# Designing a minibinder against a YdeI/OmpD-associated protein

The surface that the binder covered on this target, a YdeI/OmpD-associated family protein from Flavobacteriaceae, combined helices bearing tyrosines and charged side chains with a short basic loop and the C-terminal tail. All structures and binding effects described here were predicted by computation, and none was measured at the bench.

Target sequence, possibly one domain of the protein: MPEELNRILNSNKELNTSFKALIPGKRHEYCEYISEAKREATKLKRLEKITPMIIKGVGLYDKYKNC

Starting minibinder: GLPSLEEILQHAGPKDLYRIVKRQVRKVLKRVKSKRSRRKLRRALKNMIKHYRRYRRALKRDADDEVVDAFLHEFMIEAHKGLKLLKQQ

Backbone model:
């Protein structure tokens, strides 16, 4: 669990509940996406992107699975 | 029962999708005899590897989200072309 993601989940109950409702594979996708960023600024931008996706209950790559 | 390759890949992230499709295309290339099919498989493999590497480099250099998504989209197109060719074998 990336520290930056963990902090946001601990401070946002709705987001935490939505994240924990994801299947393990989708949770892993989000964790890797944040961890792979080197700079804090990039991690925060990625967290902004994924927050509404997590609330919707979708995985990071779900939009590509209809090809 | 054991899930099908397509079912497994339905839940796979880009790294696992890349690894599995690459392995399966290489495996099929060892036994496919048609020159046309071999050419299509090799082209799909080459394109998929190229676009996956661009996507990974963008991630590693903290590229803007739009750039990462564009390269990921191109990789996903090529990976699904590879899957389609595998189904035809």
């Amino acid at each position: 669990m990336p520290e930056e993601l963990n902090r946001i989940l601990n401070s946002n109950k709705e987001l935490n509940t939505s994240f924990k409702a994801l299947i393990p594979g989708k949770r892993h996708e989000y964790c890797e996406y944040i961890s792979e960023a080197k700079r804090e600024a990039t991690k925060l931008k990625r967290l902004e992107k994924i927050t509404p996706m997590i609330i919707k209950g979708v995985g990071l790559y779900d939009k590509y699975k209809n090809c | 029962g054991l899930p099908s390759l397509e079912e497994i890949l339905q839940h796979a992230g880009p790294k696992d999708l890349y690894r599995i499709v690459k392995r399966q295309v290489r495996k099929v290339l060892k036994r496919v005899k048609s020159k046309r099919s071999r050419r299509k498989l090799r082209r799909a493999l080459k394109n998929m590897i190229k676009h996956y590497r661009r996507y990974r480099r963008a991630l590693k250099r903290d590229a803007d989200d739009e750039v990462v998504d564009a390269f990921l989209h191109e990789f996903m197109i090529e990976a699904h072309k590879g899957l389609k060719l595998l189904k035809q074998q």

Each round altered the baseline, meaning the best design up to that point. All changes were made in the binder.

## From the target's tail to its basic loop

Round 1 made H80→F in helix 4, and computed binding stayed about level. Histidine and phenylalanine both rested against target C67, which suggested that this contact did not need histidine's ring nitrogens. The starting design remained the baseline.

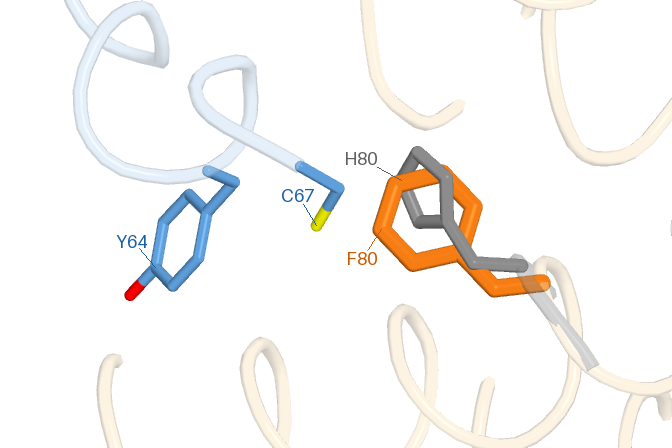
H80→F beside target Y64 and C67, with the old side chain in gray, the new one in orange and target residues in blue. The close-ups each come from a single predicted structure, whose polar contacts are dashed; the description keeps to bonds found in a majority of the models.

Round 2 paired G13→S in a loop with H73→Q in helix 4, and the design was predicted to bind worse. Glycine had grazed target E29 and Y61, whereas serine made no lasting contact. Glutamine lay against target Y64, as histidine had. Losing glycine's backbone freedom or histidine's ring could have been responsible, and both changes were dropped.

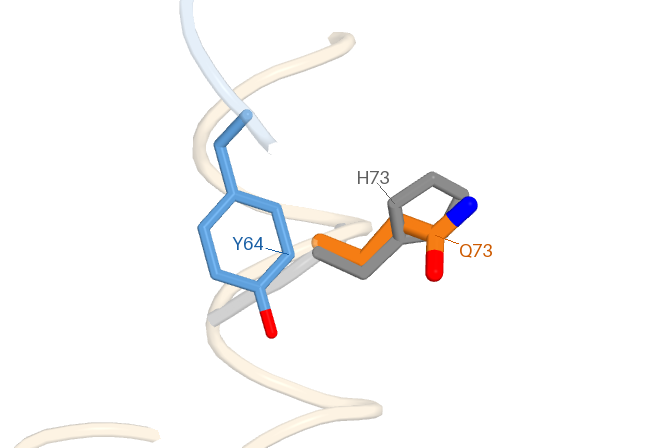
H73→Q beside target Y64.

In round 3, the loop change D62→M was predicted to destabilize the complex severely. Aspartate had nestled against target A37, K38 and T42, hydrogen-bonded to T42 and the backbone of K38 and R39, and formed a salt bridge with R39. The methionine variant could not be placed reliably on the target, probably because an uncharged, oily side chain cannot replace a carboxylate in such a network.

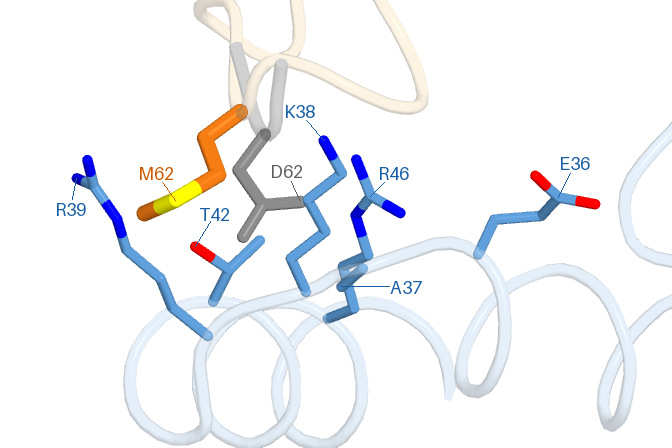
D62→M among target A37, K38, R39 and T42.

The predicted effect of R56→W in helix 3, tried in round 4, was neutral. Arginine's salt bridge to target E36 disappeared, and tryptophan found no stable partner. Elsewhere, binder H80 gained a hydrogen bond to the backbone of target Y64, while binder D69 lost its salt bridge to target K63. The bridge to E36 seemed dispensable, or its loss was offset.

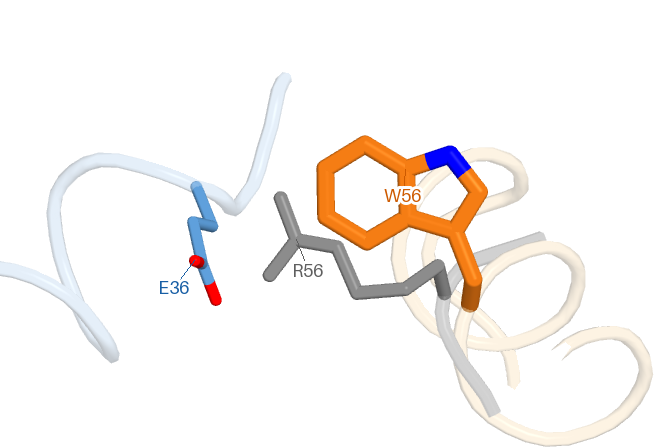
R56→W beside target E36.

Round 5 combined D62→M with L72→P, and computed binding went down sharply. No trustworthy arrangement of the complex emerged. Leucine had sat against target Y61 and Y64, and proline could have distorted helix 4, but D62→M alone had already caused a large loss, so proline's share was unknown.

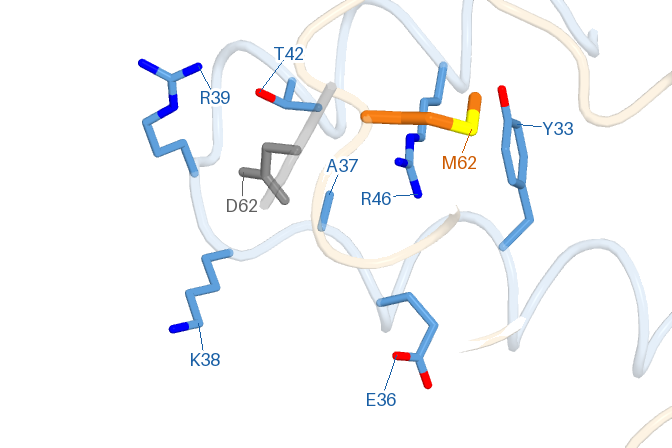
D62→M with target Y33, A37, K38, R39 and T42.

## The binder's first loop and the target's tyrosines

With A12→V in round 6, the design was predicted to bind about as well as the baseline. This loop position traded a glancing contact with target K65 for an equally faint one with target E29, consistent with a place at the rim of the interface.

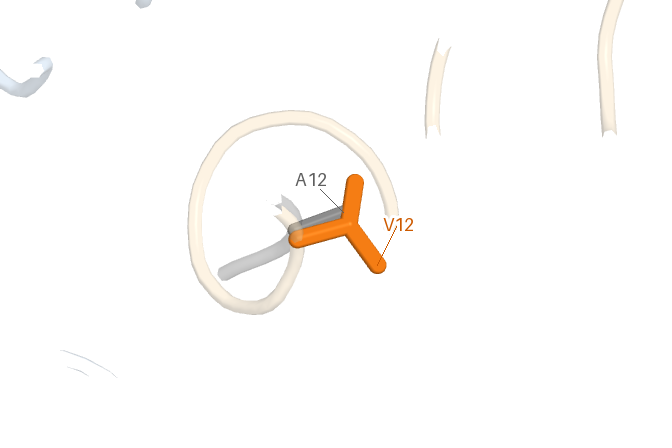
A12→V, with no target residue near enough to be drawn.

Round 7 brought K60→F in helix 3 together with D69→E in helix 4, leaving computed binding essentially unchanged. Binder position 60 hydrogen-bonded to target K38 through its backbone, so that bond survived the new side chain. Glutamate kept the salt bridges to target K49 and K63 and added a hydrogen bond to target Y64, without a net benefit for the pair.

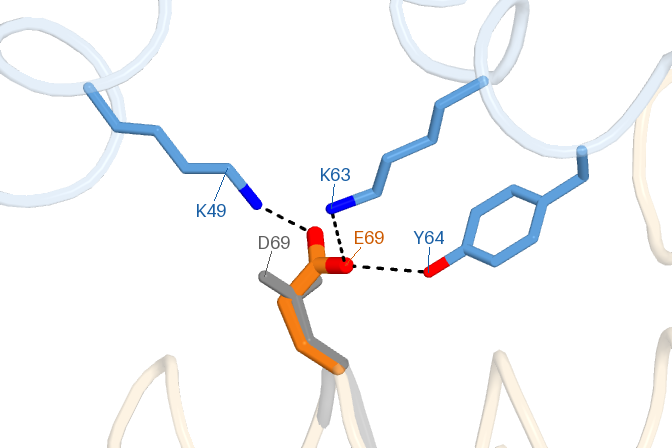
D69→E beside target K49, K63 and Y64.

In round 8, Y55→V in helix 3 had a strongly negative predicted effect. Tyrosine had hydrogen-bonded to target Y61, and with valine the binder's position became uncertain. Valine lacks both the hydroxyl and the ring and is less suited to helices, so the cause could have been the lost bond or poorer support within the binder.

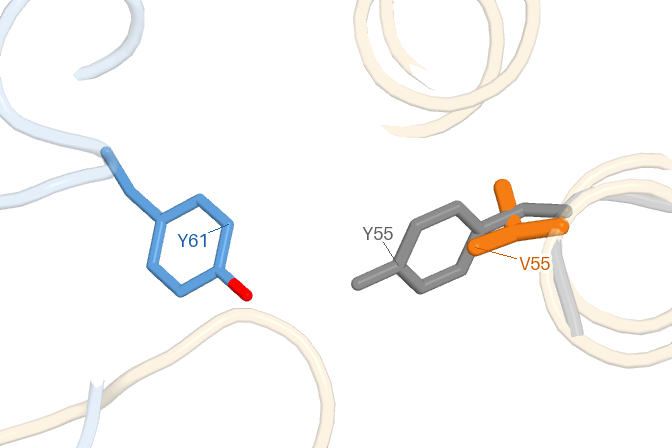
Y55→V near target Y61, with the variant laid onto the earlier design's pose.

## The end of helix 3 and the adjoining loop

Round 9 joined A12→I with L59→K, and computed binding went down. Isoleucine only brushed target E29 and K65. In helix 3, leucine had leaned on target Y33, but lysine instead lay against target E36 and formed a salt bridge with it, while binder R56 lost its own bridge to that residue. Exchanging a hydrophobic contact for a competing charge was a plausible cause, though neither change was tested alone.

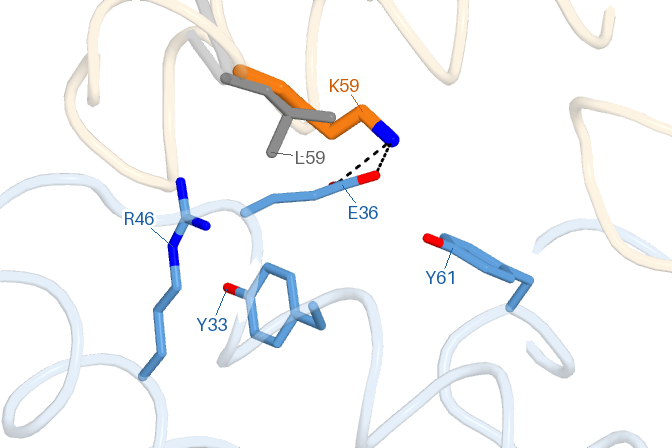
L59→K among target Y33, E36, R46 and Y61.

L59→V, in round 10, was predicted neither to stabilize nor to destabilize the complex appreciably. The shorter side chain touched target E36 instead of Y33. Leucine's contact with Y33 could apparently be traded at little cost when the replacement was uncharged.

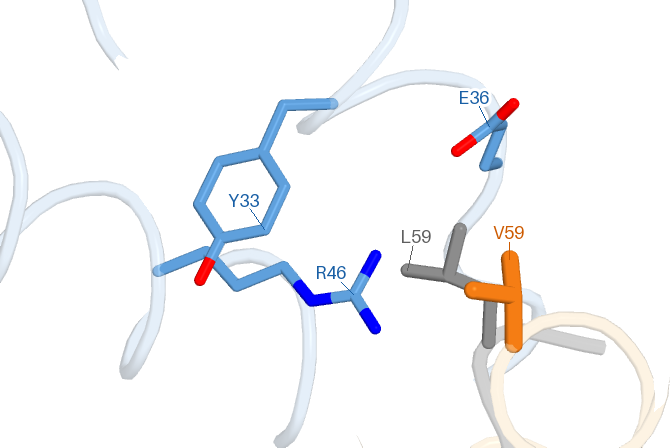
L59→V beside target Y33, E36 and R46.

Round 11 tried D62→P, and the variant was predicted to bind far worse. As with methionine, no dependable binding geometry was found. Proline restricts the backbone, but the defect that the two replacements shared was the missing carboxylate, which pointed again to the polar bonds with target K38, R39 and T42.

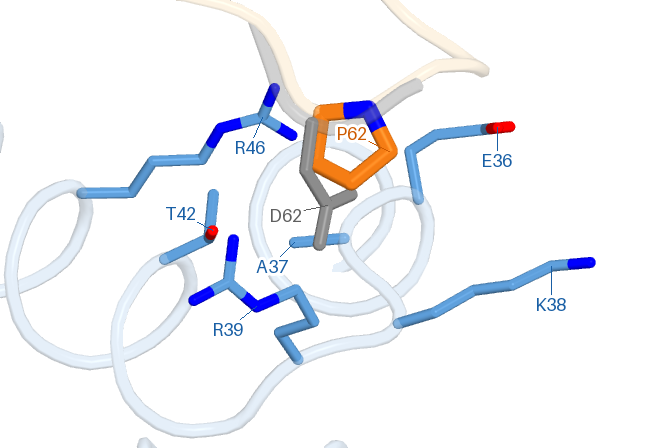
D62→P among target A37, K38, R39 and T42.

Round 12 tried L59→M, and the variant was predicted to bind far better. Methionine kept leucine's contact with target Y33 and also reached target E36 and R46. Its long, flexible, neutral side chain probably fitted between the ring and the hydrocarbon portions of the charged residues, a span that leucine and valine had covered only in part. This design became the baseline.

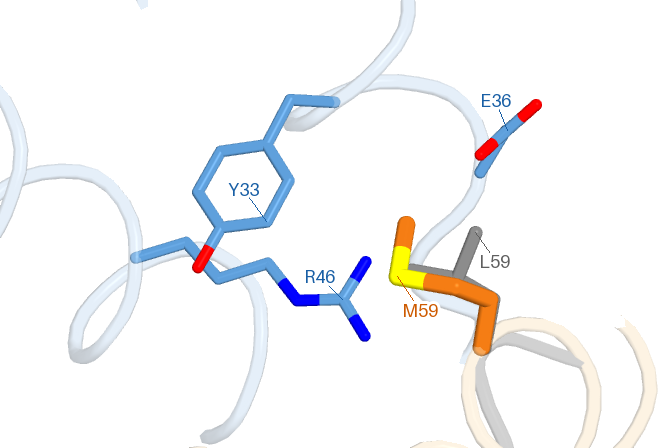
L59→M beside target Y33, E36 and R46.

After M59→R in round 13, computed binding went down steeply. Arginine still lay against target Y33 and E36, and added a salt bridge to E36 and a hydrogen bond to target Y61. However, it also placed a positive charge close to target R46. Repulsion and the cost of partly burying a charge likely outweighed the new bonds, in keeping with the loss in the round that included lysine here. M59 stayed.

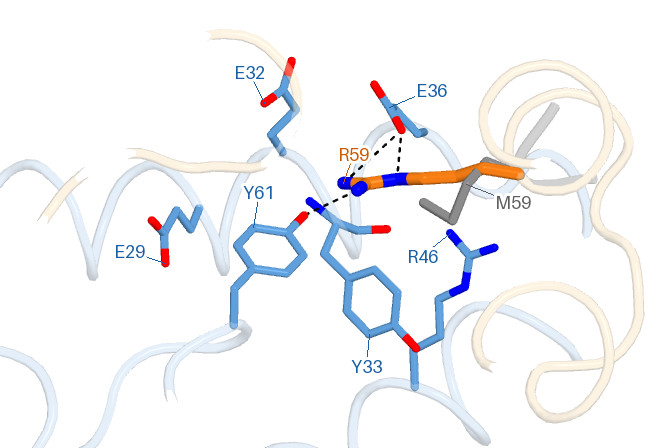
M59→R among target Y33, E36, R46 and Y61.

Round 14 made two loop changes, A12→P and D62→E, and their predicted effect was positive. Proline gave up alanine's faint contact with target K65. Glutamate preserved aspartate's side-chain bonds to target K38, R39 and T42 and now also rested against R39, although the hydrogen bonds from the binder's backbone at positions 60 and 62 were lost. Either glutamate's longer reach or a stiffer loop at position 12 could have helped. Both changes joined M59 in the baseline.

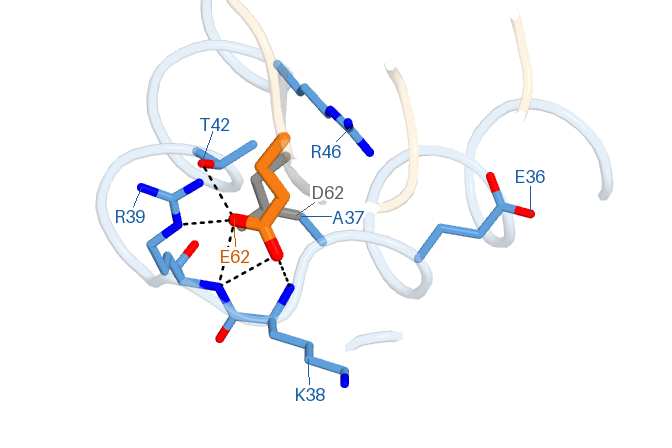
D62→E among target A37, K38, R39 and T42.

## Helices 1 to 3

Computed binding held about steady in round 15, which combined Y18→H in helix 2 with R61→A in helix 3. Neither residue at position 18 engaged the target consistently. Binder position 61 used its backbone to hydrogen-bond to target R39, and alanine did so just as arginine had. The baseline was retained.

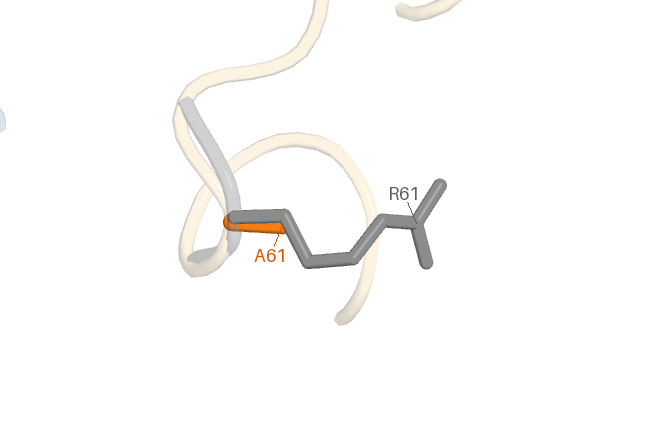
R61→A, with no target residue close enough to be shown.

Round 16 introduced L9→I in helix 1 and L45→R in helix 3, with a negligible predicted effect. Neither position made persistent contact with the target before or after, which fitted the outcome. Neither change was kept.

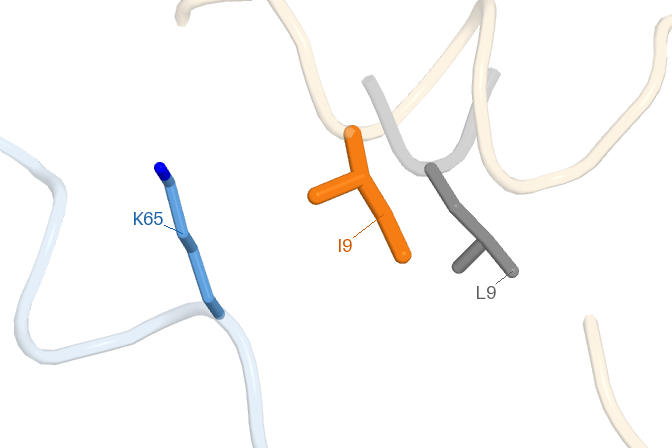
L9→I with target K65.

## The two ends of the interface

In round 17, H80→Q was predicted to destabilize the complex. Glutamine stayed against target C67 and even added a hydrogen bond to its backbone, so the contacts did not explain the loss. Since phenylalanine had been tolerated in the starting design, a flat ring may have suited this position better than a flexible amide.

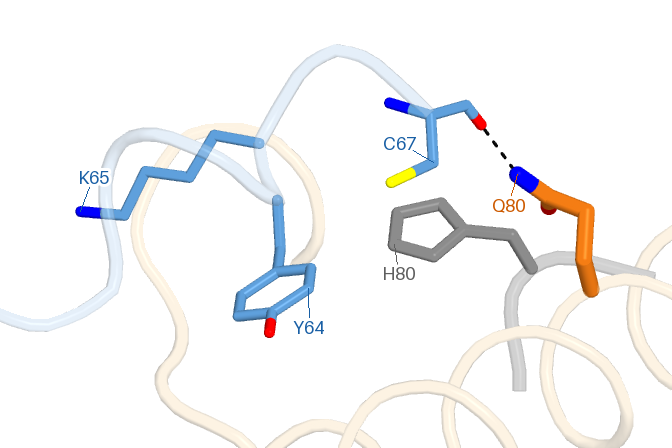
H80→Q beside target Y64, K65 and C67.

Round 18 tested R61→A alone, and the design was predicted to bind much like the baseline. The backbone hydrogen bond to target R39 again persisted, supporting the view that the binder's arginine side chain contributed little. The change was not carried forward.

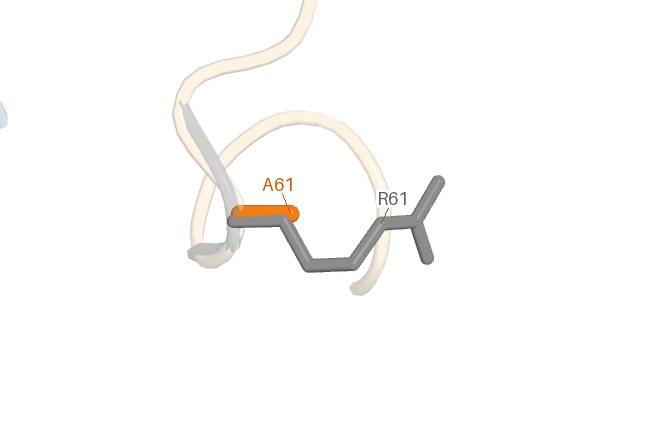
R61→A, with no target residue within drawing distance.

Round 19 coupled P14→W in helix 2 with the reversion E62→D, and the predicted effect was strongly negative. Tryptophan touched target Y61, as proline had, and aspartate maintained the network with the target's basic loop. Elsewhere, binder D65 lost its salt bridge to target K49, and the backbone of binder D69 gained a hydrogen bond to target Y64. Because aspartate had served in earlier baselines, the bulky tryptophan may have shifted the fit, but the two effects were not separated. Both changes were discarded.

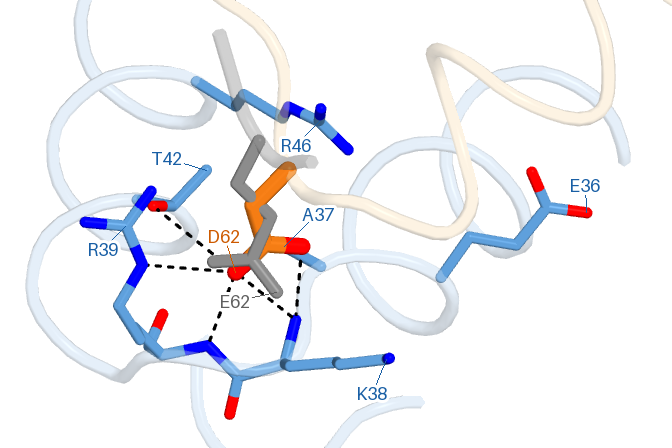
E62→D among target A37, K38, R39 and T42.

## The whole interface

The best design was the baseline from round 14, carrying A12→P, L59→M and D62→E. It was predicted to bind far better than the starting design, and its interface was modelled with confidence.

Final sequence: GLPSLEEILQHPGPKDLYRIVKRQVRKVLKRVKSKRSRRKLRRALKNMIKHYRRYRRAMKREADDEVVDAFLHEFMIEAHKGLKLLKQQ

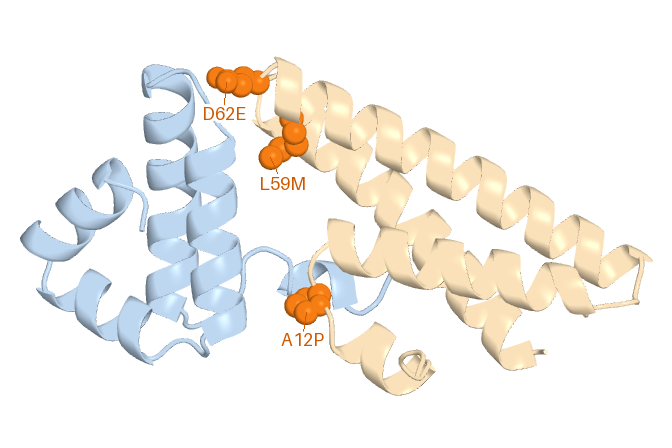
The final complex, with the target in pale blue, the binder in pale orange and side chains that differ from the start as orange spheres.

The predictions favored a long, flexible, uncharged side chain at binder position 59, where methionine spanned target Y33, E36 and R46 and gave the only gain traced to a single change. At position 62 they favored a carboxylate facing target K38, R39 and T42. Both acids served there, and glutamate's possible advantage was never isolated.

Around these positions, binder P14, L72, H73 and M76 covered target Y61 and Y64, and binder D65 and D69 paired with target K49, although their individual contributions were not established. The predictions also favored keeping tyrosine at position 55, even though its hydrogen bond was not among the final contacts, and a ring at position 80 against target C67. They argued against a positive charge at 59, loss of the acid at 62 and valine at 55. Extra polar bonds did not reliably raise computed binding, which seemed to depend more on matching each side chain's shape and charge to its neighbours on the target.